Recognition of a HicB-like antitoxin by a designed minibinder

The target is the HicB-like antitoxin of toxin-antitoxin system domain-containing protein from Lactobacillales.

Target sequence: MVIYYAVFNFAEDGINVVFPDLDNAATFGENMHEALYMAKDLLAGWLINAEDEKEAFPVPSDHLSIPVAPEDLLIPIEIDLAFYRKKFNSKPIKKTLTIPSYLNDLGNEAKINFSATLTEALKEKLEV

Starting minibinder: MEESEIKLIKILMGLGIDEETIEELAELLEELIKAKDLREEIKVIKKFYYAFKDALEEKGYPEGSRISIMLMKNKLHIFFRGGGPKIYLSEEE

Modelled complex:
Amino acid sequence: MVIYYAVFNFAEDGINVVFPDLDNAATFGENMHEALYMAKDLLAGWLINAEDEKEAFPVPSDHLSIPVAPEDLLIPIEIDLAFYRKKFNSKPIKKTLTIPSYLNDLGNEAKINFSATLTEALKEKLEV
Amino acid sequence: MEESEIKLIKILMGLGIDEETIEELAELLEELIKAKDLREEIKVIKKFYYAFKDALEEKGYPEGSRISIMLMKNKLHIFFRGGGPKIYLSEEE
């Protein structure tokens, strides 16, 4: 488990996310849920890349060391790096499934990406 | 044309996104490369995100085809949450 502070800056078009300790790495989300999701992905991606390059992790600043504007939030982002390494290295696999024929026919007519739809549903159920 | 832009254009064409929208996204990528500071960079990636999202929705791609966009280590990272290509756009070495 690792924790780094992110600065959440609220704008009309979403929430900007910056990690001062990660050389001002930045992302954003359309809302708080998305901003938290993106913050975790960015932190994990940054640290995994540092590990792969055999670089030391930056020392996390405490909350007193990070300047924030009055309207910004300073949010501690905690991740399990081992989980994110598995998530990022995941390869697609084939899984044979059975679905009702009417859904297969309708899905084909609507040009649904079945694999993407299943993946998103699983992510929602598993909260990942 | 930059190598990064060529890669982006090929992916966008493969998704069936119209040429006018592809040109808009490519211009935003050039604007990002020229951005002077983090504030400008974030503004540009948000414009890129919403333009790309709108184009995907017009082509009928479901909400599960949403993209994620982030800046780290002088690189723009774009990837599809439902699975698909990962795009890394960086300055040339």

All structures here are modeled, and every verdict on binding is a prediction drawn from them, not a measurement.

The first variant makes two replacements in the binder, S68K and F79R, and is predicted to improve binding. S68, on the binder's first strand, rests against the target's M38. The lysine keeps that contact and also reaches the target's D41 to form a salt bridge, while the binder's M70 loses its packing on D41. Position 79 makes no steady contact before or after, so the new charge pair is the likelier source of the gain, though neither replacement is tested alone. Both carry forward, and this variant becomes the current lead.

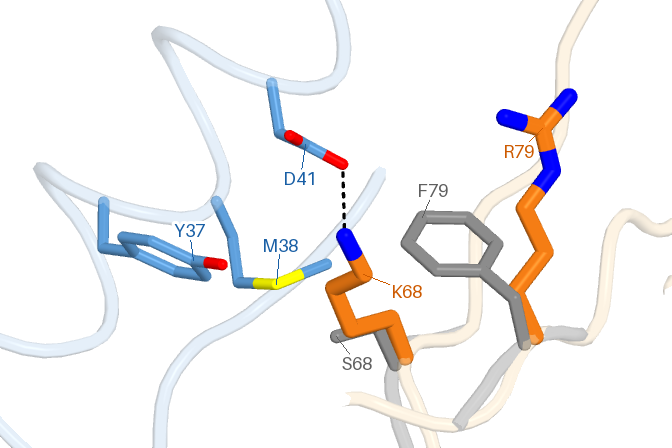
S68K and F79R with target residues Y37, M38 and D41, showing old side chains in gray, new ones in orange and the target in blue. The close-ups each come from a single predicted structure, whose polar contacts are dashed; the description keeps to bonds found in a majority of the models.

Replacements R66V and M70Y, both on the first strand, are predicted to impair binding severely. R66 only grazes the target's E30, and valine makes no steady contact. The tyrosine keeps methionine's packing on the target's L42 and adds T27. Nearby, the binder's Y49 loses its hold on E30, and Y50 trades a hydrogen bond to the target's D13 backbone for one to E30. This rearrangement, or the cost of burying a hydroxyl, may outweigh the added contacts.

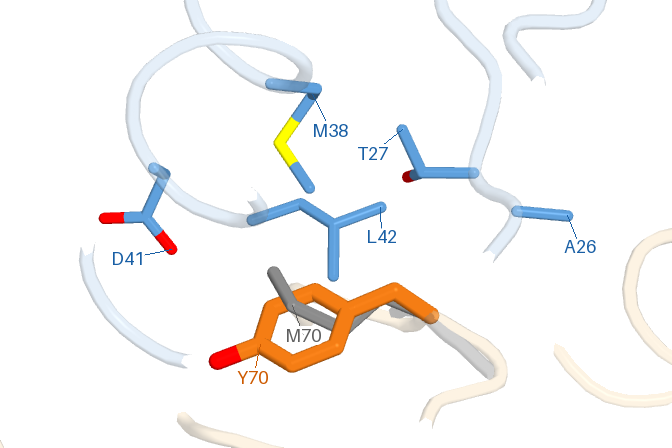
M70Y beside target residues T27, M38, D41 and L42.

The variant with L38F and L71I is predicted to be deleterious. Position 38, on the binder's third helix, packs against the target's V18 and N24 with either side chain. Position 71 likewise keeps its backbone hydrogen bond to the target's A26. The contacts leave the loss unexplained, and the current lead stands.

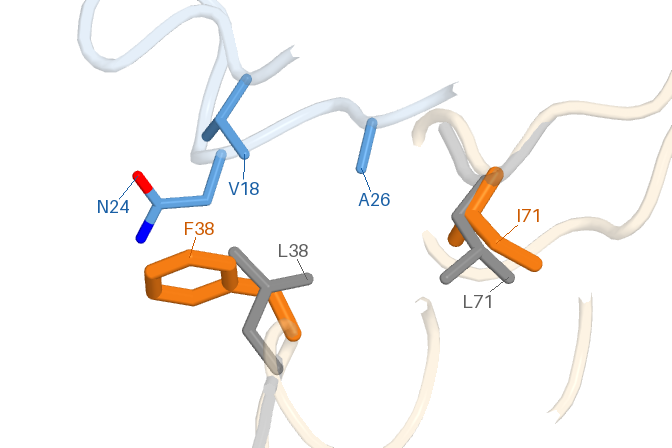
L38F and L71I with target residues V18, N24 and A26.

Combining K68I with M70F is predicted to be highly damaging, and the model cannot place the binder reliably. In the current lead, K68 pairs with the target's D41 and M70 lies against the target's L42. Isoleucine cannot form that salt bridge, a plausible cause of the loss, but the effect of the phenylalanine cannot be judged separately here.

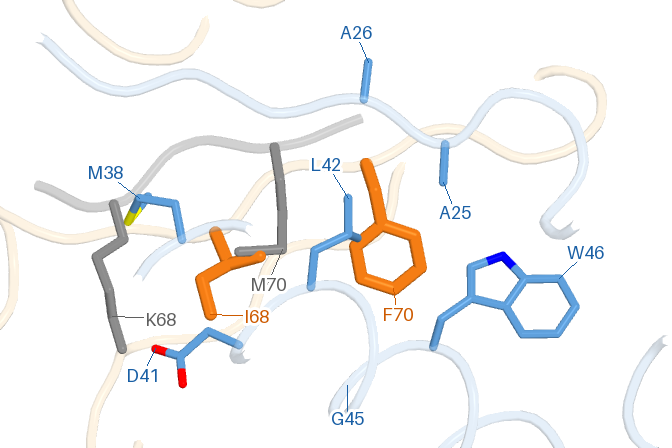
K68I and M70F among target residues M38, D41, L42 and W46.

With M70A and L71N, binding is predicted to suffer greatly, and no trustworthy complex emerges. Alanine is probably too short to cover the target's L42 as methionine does. Asparagine can in principle keep the backbone bond from position 71 to the target's A26, but it favors strands less than leucine and may unsettle the segment that presents this bond.

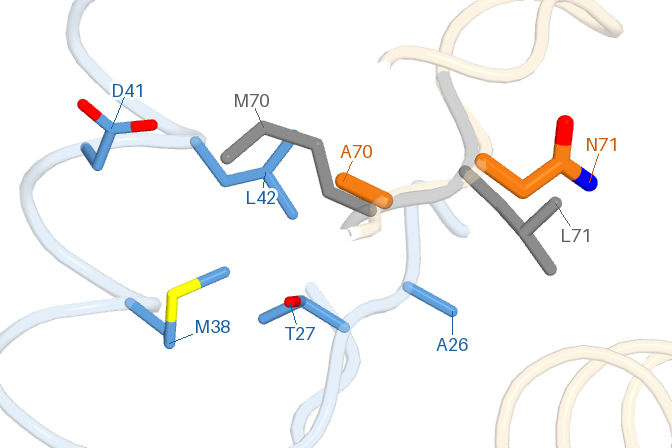
M70A and L71N near target residues A26, T27 and L42.

The next variant carries K46Y and L71Q and is predicted to be strongly deleterious, with its placement uncertain. K46, on the third helix, does several jobs in the current lead: it forms a salt bridge with the target's D13, hydrogen bonds to N16 and packs against F28. Tyrosine lacks the charge, while glutamine makes strand position 71 polar. Either could be responsible.

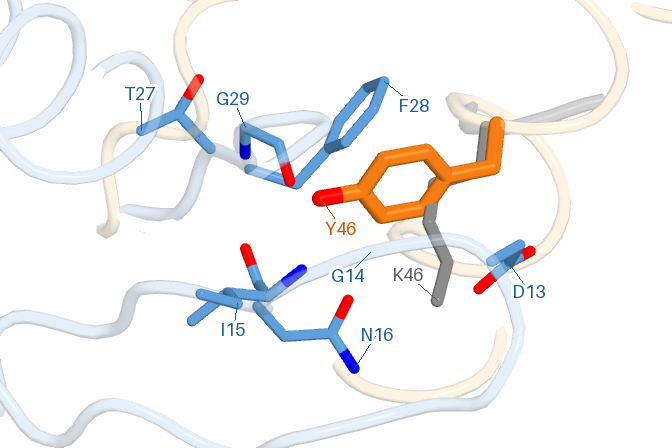
K46Y, laid onto the current lead's pose, with target residues D13, N16 and F28.

Y50H and K53R, further along the same helix, are together predicted to impair binding. Y50 hydrogen bonds to the target's D13 backbone and packs on F28 and E30, whereas the shorter histidine only brushes E30. The binder's Y49 also loses its packing on E30. Since arginine preserves the salt bridge from position 53 to E30, the loss of tyrosine's reach seems the better explanation.

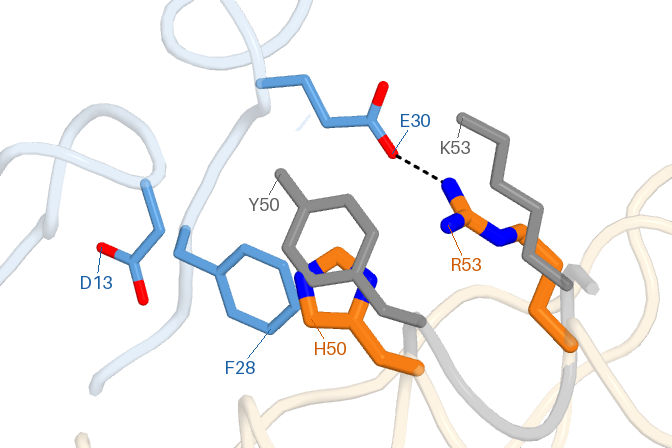
Y50H and K53R facing target residues D13, F28 and E30.

A variant bearing K46M and K73Q is predicted to be very damaging and has no dependable binding geometry. Methionine resembles lysine's hydrocarbon stem but lacks the amine that engages the target's D13 and N16. K73, in the loop after the first strand, lies on the target's W46, hydrogen bonds to N49 and pairs with E55. Removing two positive charges from acidic partners probably accounts for the result.

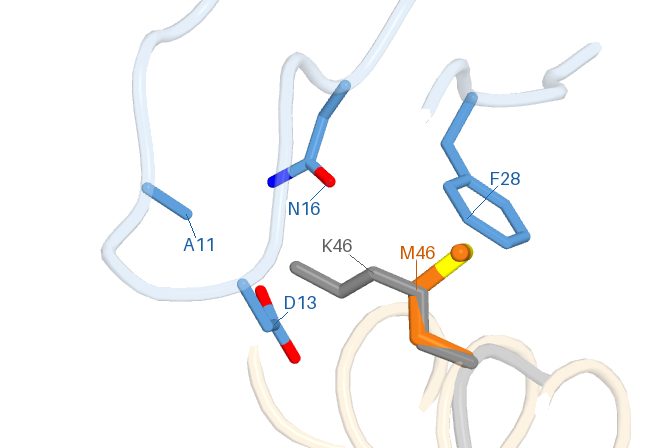
K46M, overlaid on the current lead's pose, beside target residues D13, N16 and F28.

Three replacements, L38W, K46R and K73M, are jointly predicted to impair binding sharply. The binder settles into a different pose. Tryptophan keeps the contact with the target's V18 but exchanges N24 for N9. Arginine retains the links to the target's D13, N16 and F28, while methionine at 73 makes none of lysine's contacts. The bulky ring or the lost loop anchor may drive the shift, and keeping the charge at 46 is not enough to prevent it.

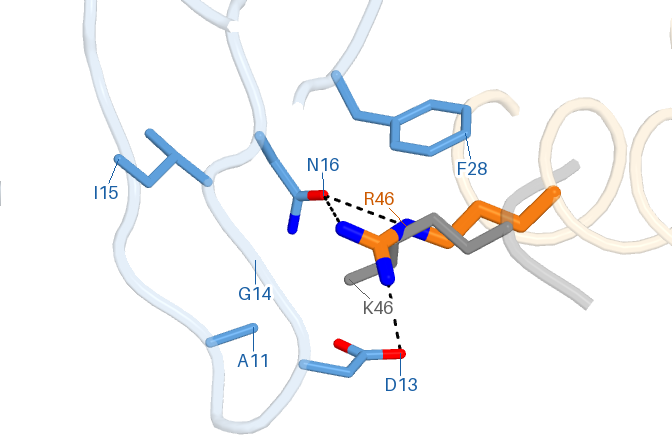
K46R with target residues D13, N16 and F28.

The combination of I42N, Y49T and G64R is predicted to be severely deleterious, leaving the pose in doubt. The binder's I42 packs on the target's N16 and A26, and Y49 packs on F28 and hydrogen bonds to E30. Asparagine offers less nonpolar surface and threonine far less reach, so both may weaken the helix's grip. G64 is a loop residue without steady target contact.

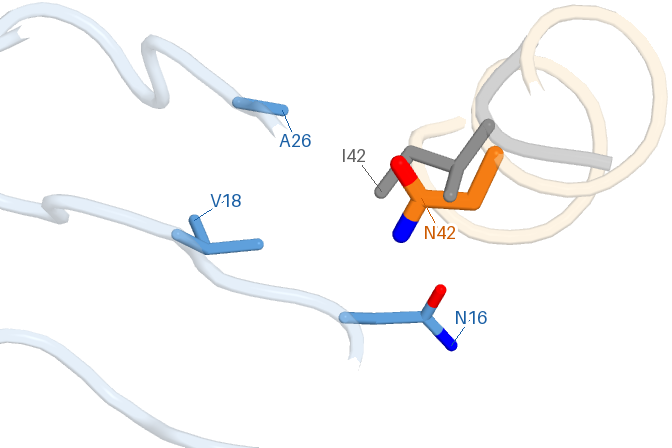
I42N opposite target residues N16, V18 and A26.

For I42L, K46M and K68R together, the prediction is a large loss of binding, again without a reliable complex. Leucine keeps position 42 nonpolar, and arginine keeps a positive charge available to the target's D41. Methionine at 46, however, gives up the salt bridge to the target's D13. That makes it the main suspect, although the other two are not cleared.

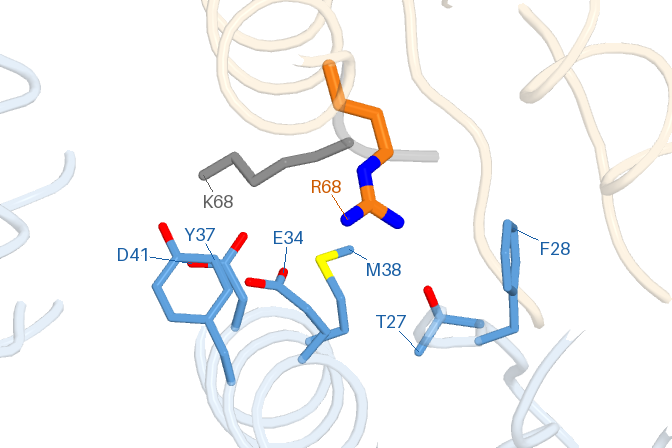
K68R, superimposed on the current lead's pose, near target residues Y37, M38 and D41.

L71S, K73Q and K86R form a variant that is predicted to be highly damaging and cannot be docked with confidence. Serine removes a hydrophobic side chain from the strand that bonds to the target's A26, and glutamine cannot form the salt bridge to the target's E55. K86, in a binder loop, has no steady contact, so the other two replacements probably matter more.

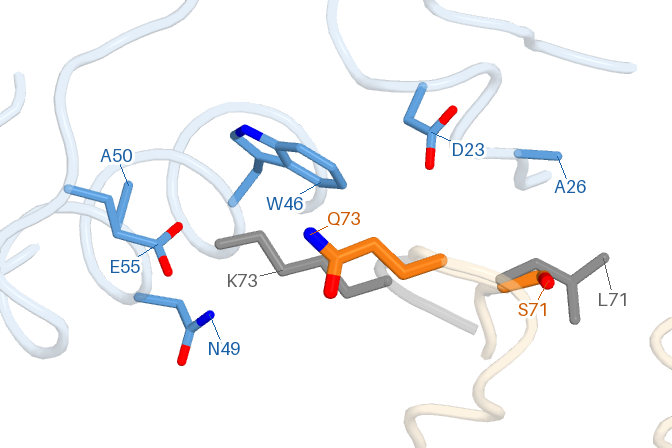
L71S and K73Q with target residues A26, W46, N49 and E55.

The variant with I42L, M70F and M72I is predicted to be beneficial. The binder's new L42 keeps the contacts with the target's N16 and A26. Phenylalanine at 70 spreads over the target's T27, M38, D41 and L42, where methionine reaches only L42. Position 72 shifts from the target's G45 and W46 to its L42 and W46. Smaller changes go both ways: the binder's I45 gains packing on the target's F28 as Y50 and I69 lose it.

Fuller coverage of this largely nonpolar patch is a plausible reason for the gain, though no single replacement can claim it. I42L and M70F each appear in an earlier, much poorer variant, which suggests that the accompanying loss of K46 or K68 does the harm there. All three replacements carry forward into the current lead.

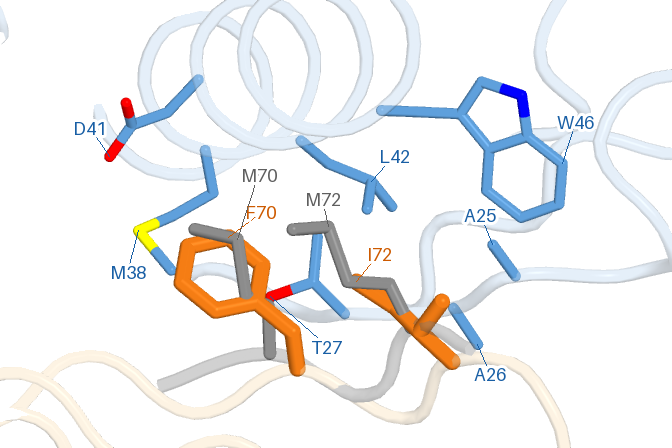
M70F and M72I against target residues T27, M38, D41, L42 and W46.

Adding P62N, I67V and R81E is predicted to impair binding. Position 62 loses a marginal contact with the target's N113, and position 67 has no steady contact either way. R81, in a binder loop, forms a salt bridge with the target's E34. Glutamate instead hydrogen bonds to the target's Y37 and sits close to the like-charged D41. The charge reversal probably costs more than is recovered by a new salt bridge from the binder's R79 to D41.

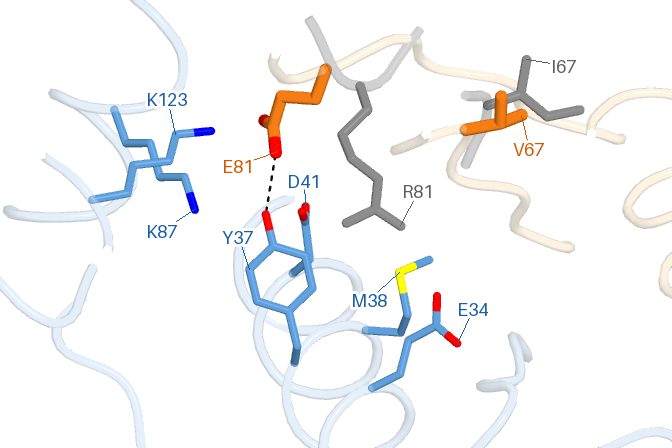
R81E and I67V with target residues E34, Y37 and D41.

F70R with K73G is predicted to be strongly deleterious. Arginine gains a salt bridge to the target's D41 and still touches L42, but gives up the ring's packing on T27 and M38. Glycine removes the contact with the target's W46, the only one K73 retains in the current lead. An extra charge pair apparently cannot make up for the lost packing.

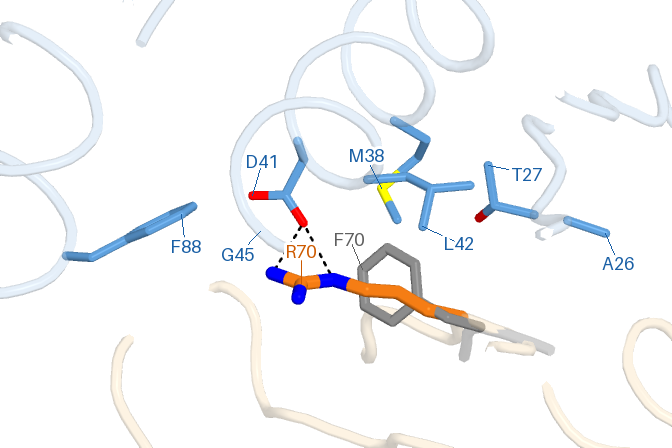
F70R among target residues T27, M38, D41 and L42.

The replacements I45M and E63S are predicted to be damaging. I45, on the third helix, packs on the target's F28, and methionine adds T27. The binder's Y50 and I69 regain F28, but its L38 and L42 both lose the target's A26. The longer side chain may nudge the helix out of its seat. Loop position 63 makes no steady contact in either form.

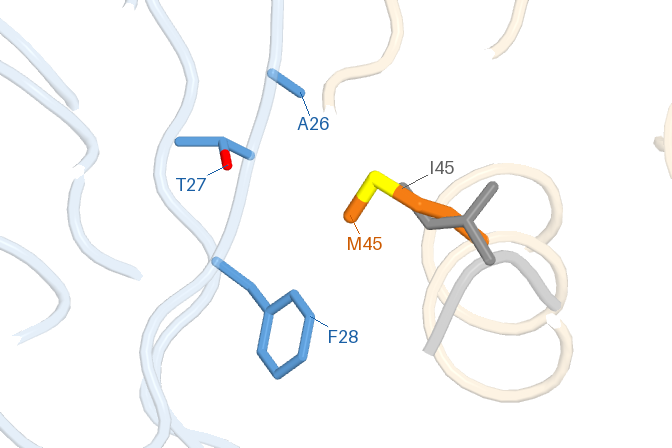
I45M next to target residues A26, T27 and F28.

The best design overall is therefore the current lead, carrying I42L, S68K, M70F, M72I and F79R. It is predicted to bind far better than the starting design, with a confidently modeled interface.

Final minibinder: MEESEIKLIKILMGLGIDEETIEELAELLEELIKAKDLREELKVIKKFYYAFKDALEEKGYPEGSRIKIFLIKNKLHIRFRGGGPKIYLSEEE

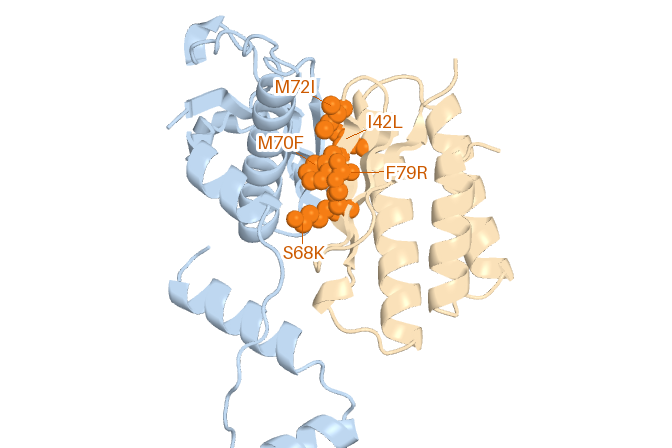
The whole final complex, with the target in pale blue, the binder in pale orange and side chains that differ from the start as orange spheres.

The predictions favor a binder that lays a strand and a helix against this target. On the strand, backbone hydrogen bonds join positions 69 and 71 to the target's T27 and A26, with leucine preferred at 71. Phenylalanine at 70 and isoleucine at 72 cover the target's M38, L42 and W46, with K73 also resting on W46. On the helix, medium-sized aliphatic residues at 38, 42 and 45 meet the target's V18, A26 and F28, while tyrosines at 49 and 50 reach toward E30 and D13.

Around this core, the predictions favor positive side chains facing the target's acids: K46 for D13, K53 and R66 for E30, K68 for D41 and R81 for E34. They disfavor variants that remove or reverse these charges, replace K73, enlarge position 38, shorten the tyrosines, or put small or polar residues at 42, 70 or 71. Because every variant changes several residues, these preferences are inferences from combinations.